# Side-chain swaps in a minibinder against SecB

The site on the protein-export chaperone SecB from Desulfobulbales poses a mixed chemical problem. Nonpolar side chains lie among charged ones, next to a strand whose backbone offers hydrogen bonds. A binder has to cover the greasy surface without leaving polar groups buried and unpaired.

Target sequence: MVENAEKENTEKPQFRMQKMYIKDLSFENPNAPQVFTDRQKTDPSVEVNLQLNNKQIDADHWEISLHITSKVSSKEDSKVLFILEIEHAAVFMLKNIPSEHMAMLLGVDCPTLLFPFTRQIVSQVSIDGGFVPFLMEPVNFMGLFQNAQKKKEEAKN

Starting 94-residue minibinder: HKKAAEYTQEELEEKARELAALPVEEREAALEEIVGGEASDLNEEQYDTFQEVLLMARALNRTKDILTPEGKKYFIAGIAITIRELMELIDASR

Co-folded model of the target and the binder:
């Protein structure tokens, strides 16, 4: 009857982060040194912009990147404490993954796996900048993914 | 009772594995035991980090059947790093 060449694709699905790297990093401390001598800077205001990108490199490999810009200010006088920008990325191997699952892996699981390492770098850079550790707020990548899918459906005519 | 500095990375990775293996409804209490504090007593930054650990544990559990051993190791290391950061935030507030 039907000879099934699809049997050659019975290899197990695989998912692995392979290489992690900083693509861009900048730190600005515009009000130093005065910012360190001011009293009662205990409750910062944080503005964060995050962009998630993915790019296929070859059949099994994808670059996932987080581009994050953080502006940390004093709530008391709105003066900037520091500005930090990072583009942090990793190459992921996604092998033998059914196509219906790829969008969620790329949009949710890969960035979820990458983010804690990004967070660690951001914390260390803020310490090196002379501040208490800056710990980025958690990101709900599943929520972002679901919202993007919903907007995609609404845009269809 | 233990402070963040008293844990090795390996010890925190074992706790992360155990946390992720628990049913969803048991993870919050288990994390409270690990960090020595109730979620209701955390400040905003501590609470946000506490929630990040729980979100990561959920993501690990959702992908467990497709993770290679290496992928699982990175995921567990990421959870352990976040637990340590949470402990450090809690320790610093004392």
């Amino acid at each position: 009857m039907v000879e099934n060449a699809e049997k050659e694709n019975t290899e197990k699905p695989q998912f692995r982060m392979q290489k992690m790297y900083i693509k861009d990093l900048s730190f600005e401390n515009p009000n130093a040194p005065q910012v360190f001598t001011d009293r009662q800077k205990t409750d910062p205001s944080v503005e964060v912009n995050l962009q998630l990108n993915n790019k296929q490199i070859d059949a099994d490999h994808w670059e996932i990147s987080l581009h994050i810009t953080s502006k940390v200010s004093s709530k008391e006088d709105s003066k900037v404490l520091f500005i930090l920008e990072i583009e942090h990325a990793a190459v992921f191997m996604l092998k033998n993954i059914p196509s219906e699952h790829m969008a969620m892996l790329l949009g949710v699981d890969c960035p979820t796996l990458l983010f804690p390492f990004t967070r660690q770098i951001v914390s260390q850079v803020s310490i090196d900048g002379g501040f208490v550790p800056f710990l980025m707020e958690p990101v709900n990548f599943m929520g972002l993914f679901q919202n993007a899918q919903k907007k995609k459906e609404e845009a269809k005519n | 009772h233990k402070k963040a500095a008293e844990y090795t990375q390996e010890e925190l990775e074992e706790k992360a594995r155990e946390l992720a293996a628990l049913p969803v409804e048991e993870r919050e209490a288990a994390l409270e035991e690990i960090v020595g504090g109730e979620a209701s007593d955390l400040n905003e930054e501590q609470y946000d980090t506490f929630q990040e650990v729980l979100l990561m544990a959920r993501a690990l559990n959702r992908t467990k059947d497709i993770l290679t051993p290496e992928g699982k190791k990175y995921f567990i290391a990421g959870i352990a790093i976040t637990i340590r950061e949470l402990m450090e935030l809690i320790d610093a507030s004392r």

Every structure and binding outcome here comes from computation, and none from measurement. Each step makes one swap in the reference, the best design so far, which is initially the starting design.

## Helix 3 and the face of helix 4

The L54Y variant is compared with the reference, and its predicted binding is equivalent. Neither leucine nor tyrosine at this helix 3 position keeps a stable contact with SecB. Elsewhere, binder R62 loses its packing against target M104, and binder E85 against target L135, at no evident cost. The swap is not kept.

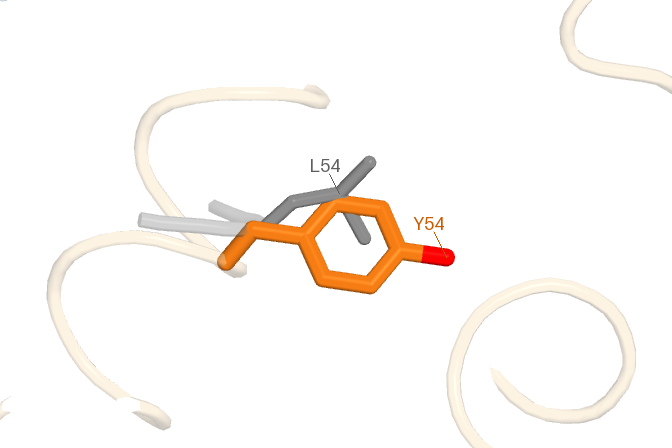
L54Y is shown with the old side chain gray and the new one orange; target residues, blue in close-ups, are too distant to appear here. The close-ups each come from a single predicted structure, whose polar contacts are dashed; the description keeps to bonds found in a majority of the models.

With L89Y, predicted engagement with the target fades. Binder L89, on helix 4, rests against target L135, a match of two aliphatic side chains. The variant has no reliable pose, so it is only an inference that a bulky ring with a hydroxyl fits this spot poorly.

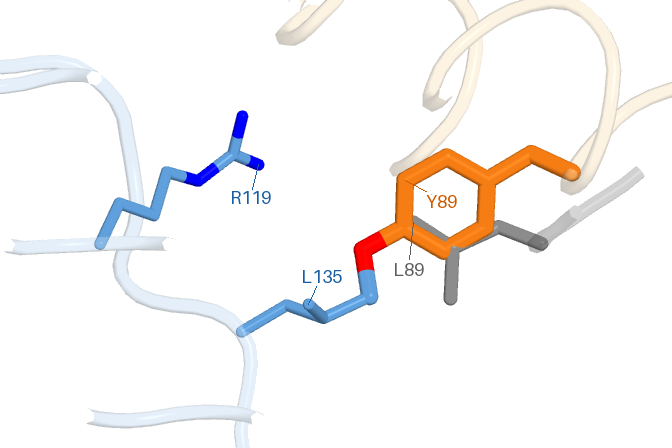
L89Y is shown with target R119 and L135.

Taken alone, E70S is expected to bind less tightly than the reference. Binder E70, early in helix 4, lies against target R16, placing an acid beside a base. Serine gives up both reach and charge, a plausible cause, although its own placement is uncertain.

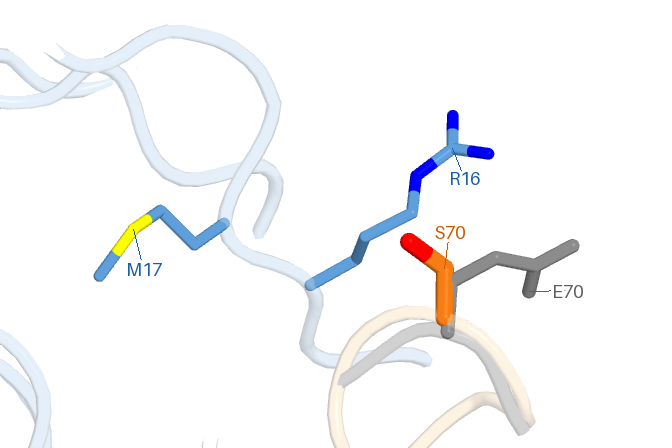
E70S is shown with target R16 and M17.

For E70D, modelled binding holds steady. Aspartate retains the packing against target R16 and forms a salt bridge with it. Read alongside the serine result, this suggests that a shorter side chain is acceptable if the negative charge remains. The reference keeps E70.

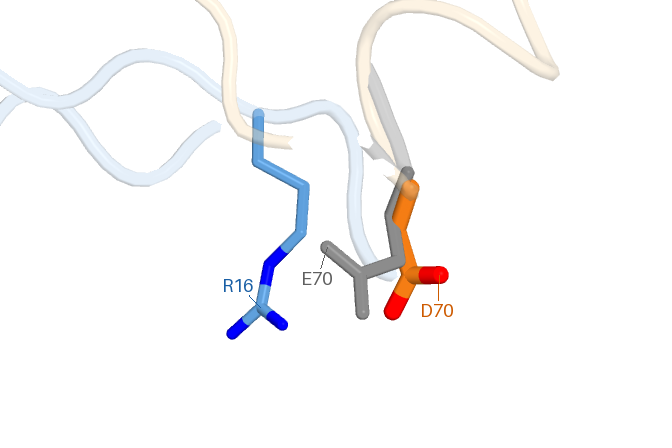
E70D is shown with target R16.

The F75T variant is judged worse than the reference in predicted binding. Binder F75 extends from helix 4 onto T112 and L113 of a target helix. A small, polar threonine probably cannot cover that surface, and its branching suits a helix less well, but the model does not settle where it lies.

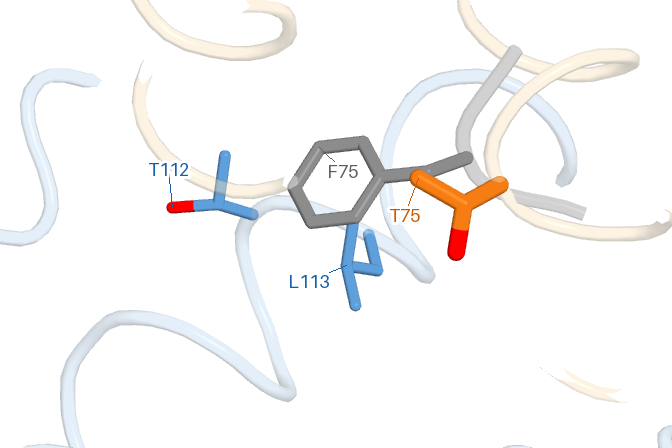
F75T is shown with target T112 and L113.

With G78A, computed engagement weakens. Binder G78, on helix 4, only grazes target P116 and F117, and the alanine variant has no dependable pose. Glycine may let the helices approach so closely that even a methyl group crowds them.

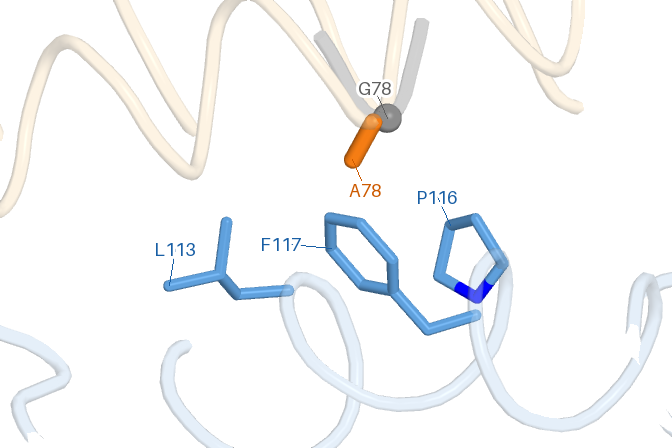
G78A is shown with target L113, P116 and F117.

On its own, L89K is predicted to bind less tightly. A charged, flexible lysine replaces the leucine that meets target L135, and its contacts cannot be assigned. Since tyrosine also fares worse, this position appears to prefer a compact, wholly nonpolar side chain.

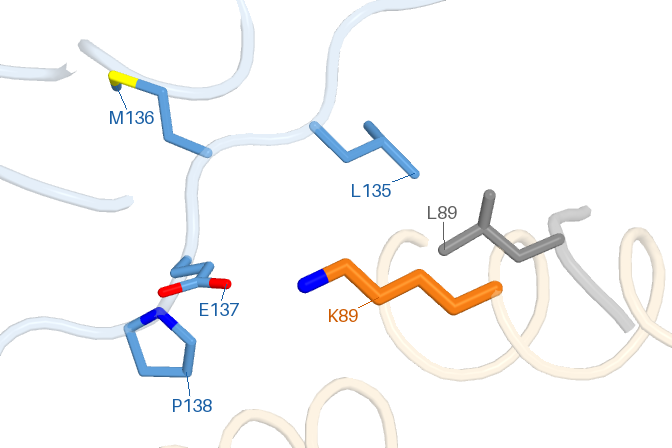
L89K is shown with target L135, M136, E137 and P138.

For E85N, modelled binding deteriorates. Binder E85, one helical turn from L89, also leans on target L135. Asparagine is shorter, neutral and less suited to a helix, and without a trustworthy pose these possible causes cannot be separated.

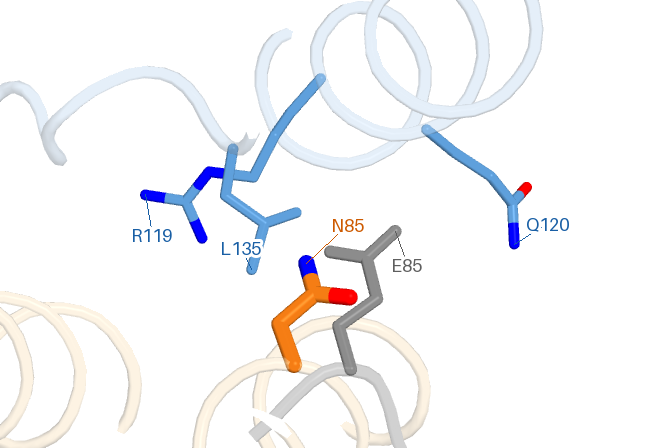
E85N is shown with target R119, Q120 and L135.

## The body of helix 3

Set against the reference, L55P has worse predicted binding. Binder L55 makes no lasting contact with SecB, so lost contacts do not explain the result. Proline lacks the backbone hydrogen-bond donor that a helix needs and may distort helix 3, which would fit the variant's uncertain placement.

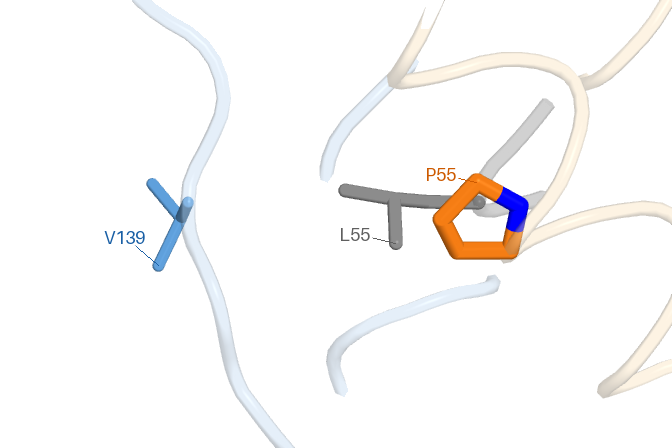
L55P is shown with target V139.

With D48M, predicted engagement remains steady. Binder D48 touches target P138 but sits near another acid, target E137. Methionine should remove that repulsion, yet no benefit appears, and the pose is too uncertain to show why. The starting design is still the reference.

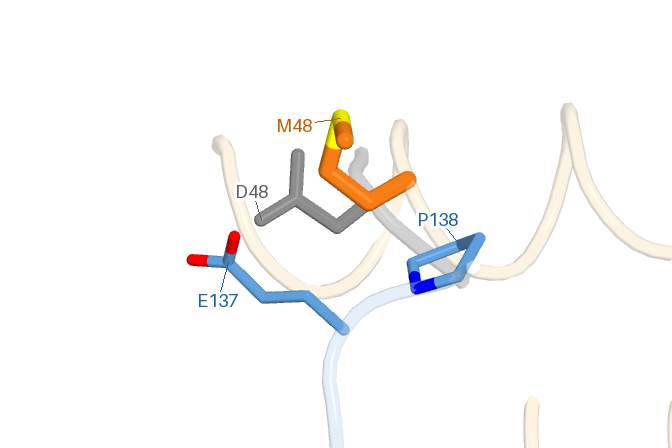
D48M is shown with target E137 and P138.

Taken alone, T49F is expected to bind far more tightly, and it becomes the reference. Binder T49 forms a hydrogen bond to target R119, whereas F49 lies against target R119, L135 and P138. The ring probably buries enough nonpolar surface, including the arginine's hydrocarbon stem, to outweigh the lost bond. Binder A77 also gains contact with target F117, while binder E52 loses contact with target F115.

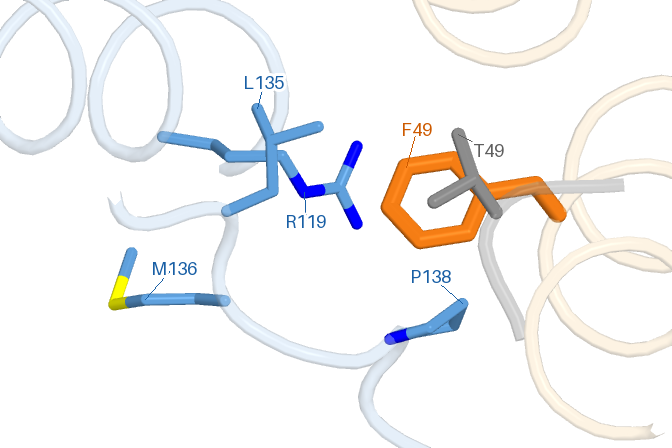
T49F is shown with target R119, L135, M136 and P138.

## The ends of helix 3 and the contacts along the target strand

For I66A, modelled binding deteriorates relative to the new reference. Binder I66, at the end of helix 3, nestles among target P13, F15 and L105 and forms a backbone hydrogen bond with F15. Alanine keeps that bond but packs only against P13, and binder T68 loses its contact with target Q14. The backbone bond alone seems unable to make up for the missing nonpolar bulk.

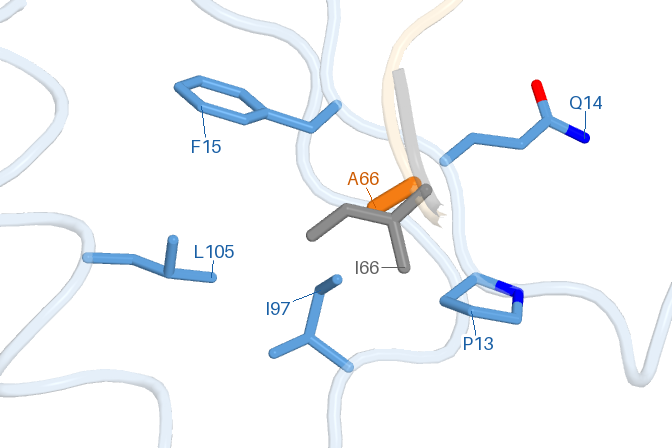
I66A is shown with target P13, Q14, F15, I97 and L105.

The T68I variant is judged far worse in predicted binding. Binder T68, in the loop between helices 3 and 4, lies against target Q14 and R16 and pairs its backbone with that of target F15. The variant cannot be placed reliably. A larger side chain with no hydroxyl may suit these polar neighbours poorly and disturb the pairing.

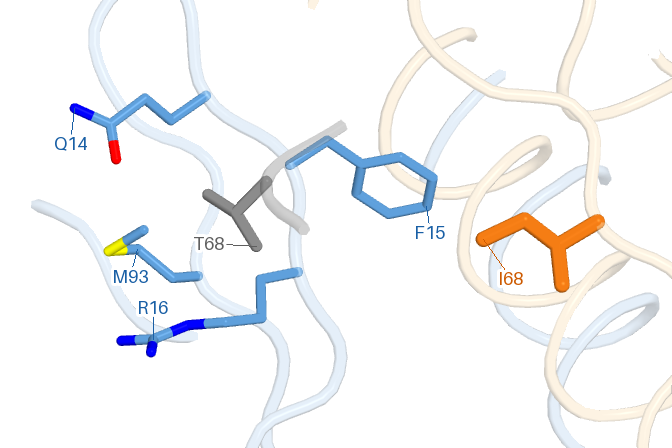
T68I is shown with target Q14, F15, R16 and M93, with the variant laid onto the earlier design's pose.

With E45Q, computed engagement intensifies, and the swap joins T49F in the reference. Glutamate and glutamine at this helix 3 position both merely brush target L135, and binder E70 loses its packing against target R16. These contacts do not explain the gain. Removing a negative charge from an acidic stretch of the binder is one possible cause.

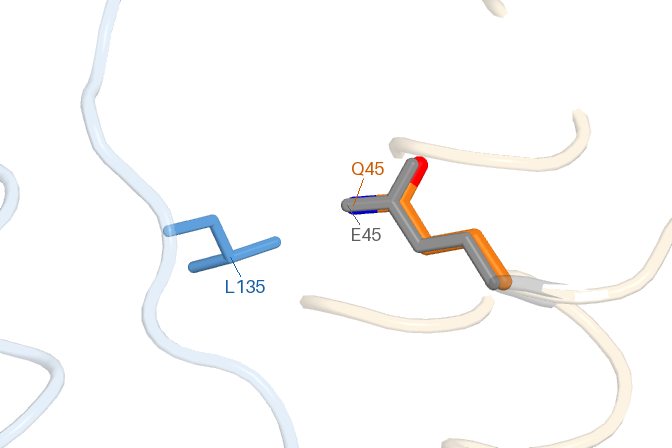
E45Q is shown with target L135.

On its own, D65L is predicted to bind far less tightly than the reference. Binder D65, late in helix 3, only skims target P13, and leucine finds no consistent partner. Farther away, binder Y74 loses contact with target M20, and binder A77 with target F117. This suggests a change in how the binder sits, although the local contacts do not reveal its cause.

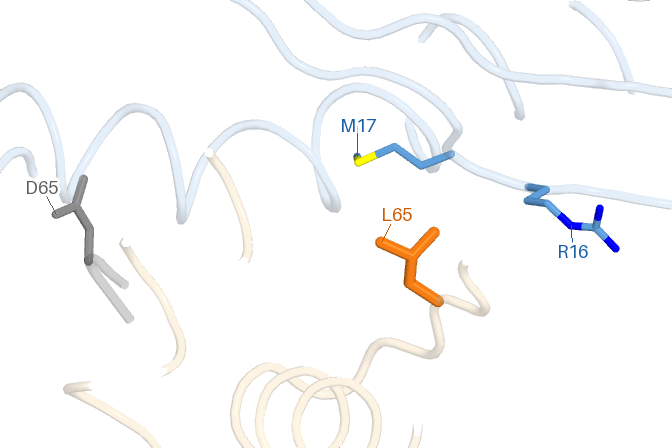
D65L is shown with target R16 and M17, with the old binder laid onto the new pose.

For L67F, modelled binding deteriorates sharply. Both leucine and phenylalanine at this loop position press against target F15, so the contacts alone do not account for the loss. The larger, rigid ring may strain a segment whose flanking residues both hydrogen-bond to the target backbone.

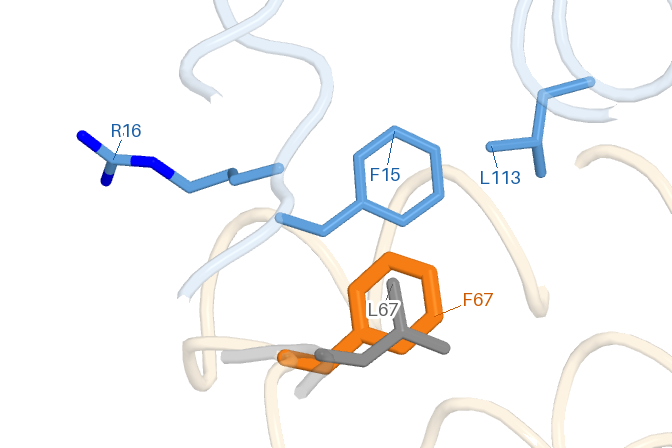
L67F is shown with target F15, R16 and L113.

Compared with the reference, I66M has equivalent predicted binding. Methionine retains the packing against target P13 and L105 and the backbone bond to target F15, though it no longer packs against F15. Together with the alanine result, this suggests that the position needs enough nonpolar length to reach L105. The reference keeps I66.

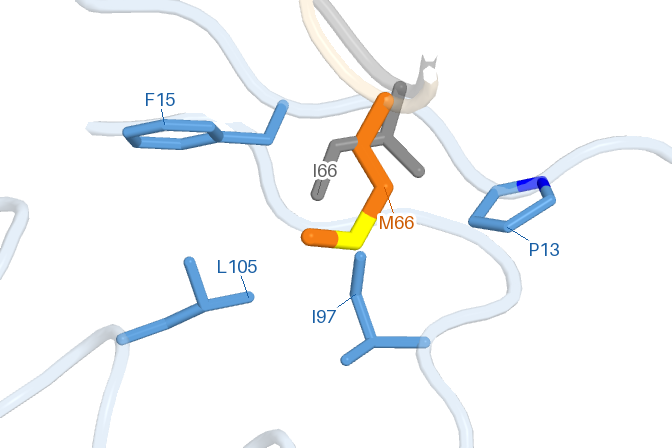
I66M is shown with target P13, F15, I97 and L105.

With Y74Q, predicted engagement strengthens, and the swap is carried forward. Binder Y74, on helix 4, lies against target M17 and M20. Glutamine gives up M20 but stays against M17 and adds a hydrogen bond to its backbone, which plausibly repays the loss of the ring. Binder E70 regains target R16 and binder F75 regains target T112, while binder A77 parts from target F117.

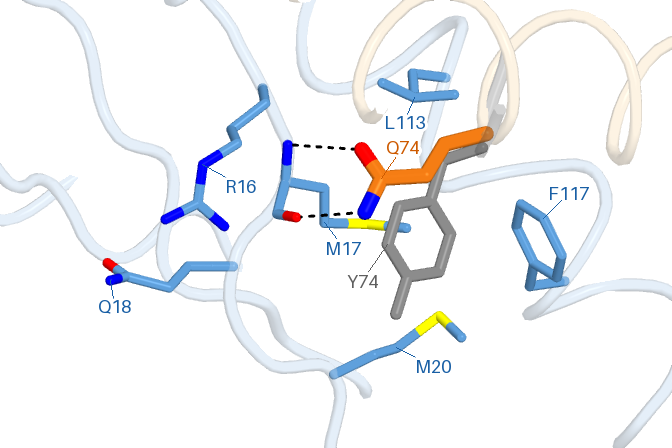
Y74Q is shown with target R16, M17, Q18, M20, L113 and F117.

## The whole interface

The best design is E45Q/T49F/Y74Q. Its predicted binding is far better than that of the starting design, and its interface is modelled with confidence.

Final sequence: HKKAAEYTQEELEEKARELAALPVEEREAALEEIVGGEASDLNEQQYDFFQEVLLMARALNRTKDILTPEGKKQFIAGIAITIRELMELIDASR

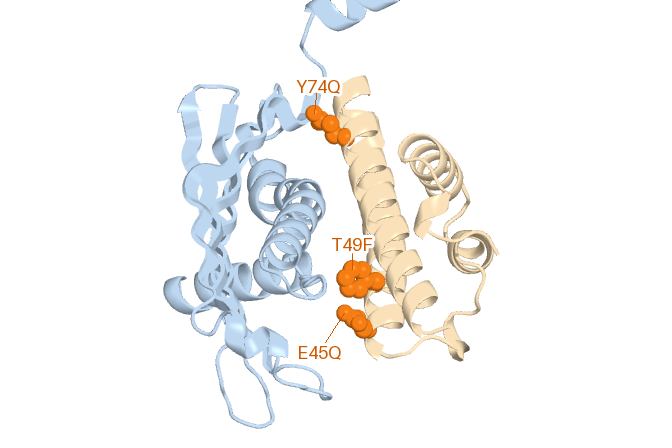
The final complex is shown with the target pale blue, the binder pale orange and the E45Q/T49F/Y74Q side chains as orange spheres.

Around target R119, L135 and P138, the predictions favor nonpolar cover flanked by acids. Binder F49 supplies an aromatic ring, which in the final model rests on R119 and P138, and binder L89 supplies a compact aliphatic partner for L135. Binder E52 and E85 form salt bridges with R119, while neutral glutamine is preferred to glutamate at binder position 45.

Along the target strand, they favor backbone pairing of binder residues 66 and 68 with F15, supported by isoleucine or methionine at 66, leucine at 67 and threonine at 68. An acid at binder position 70 suits target R16, and glutamine at 74 can reach the backbone of target M17. Against the target helix running through T112 and F117, they favor the binder's large F75 and minimal G78.

The changes to avoid, on these predictions, are small side chains at binder positions 66 and 75, added bulk at 67, 68 and 78, tyrosine or lysine at 89, short neutral residues at 70 and 85, and proline within helix 3. Sparse contact does not make a position free to change: binder D65 hardly meets the target, yet leucine there carries a large predicted cost.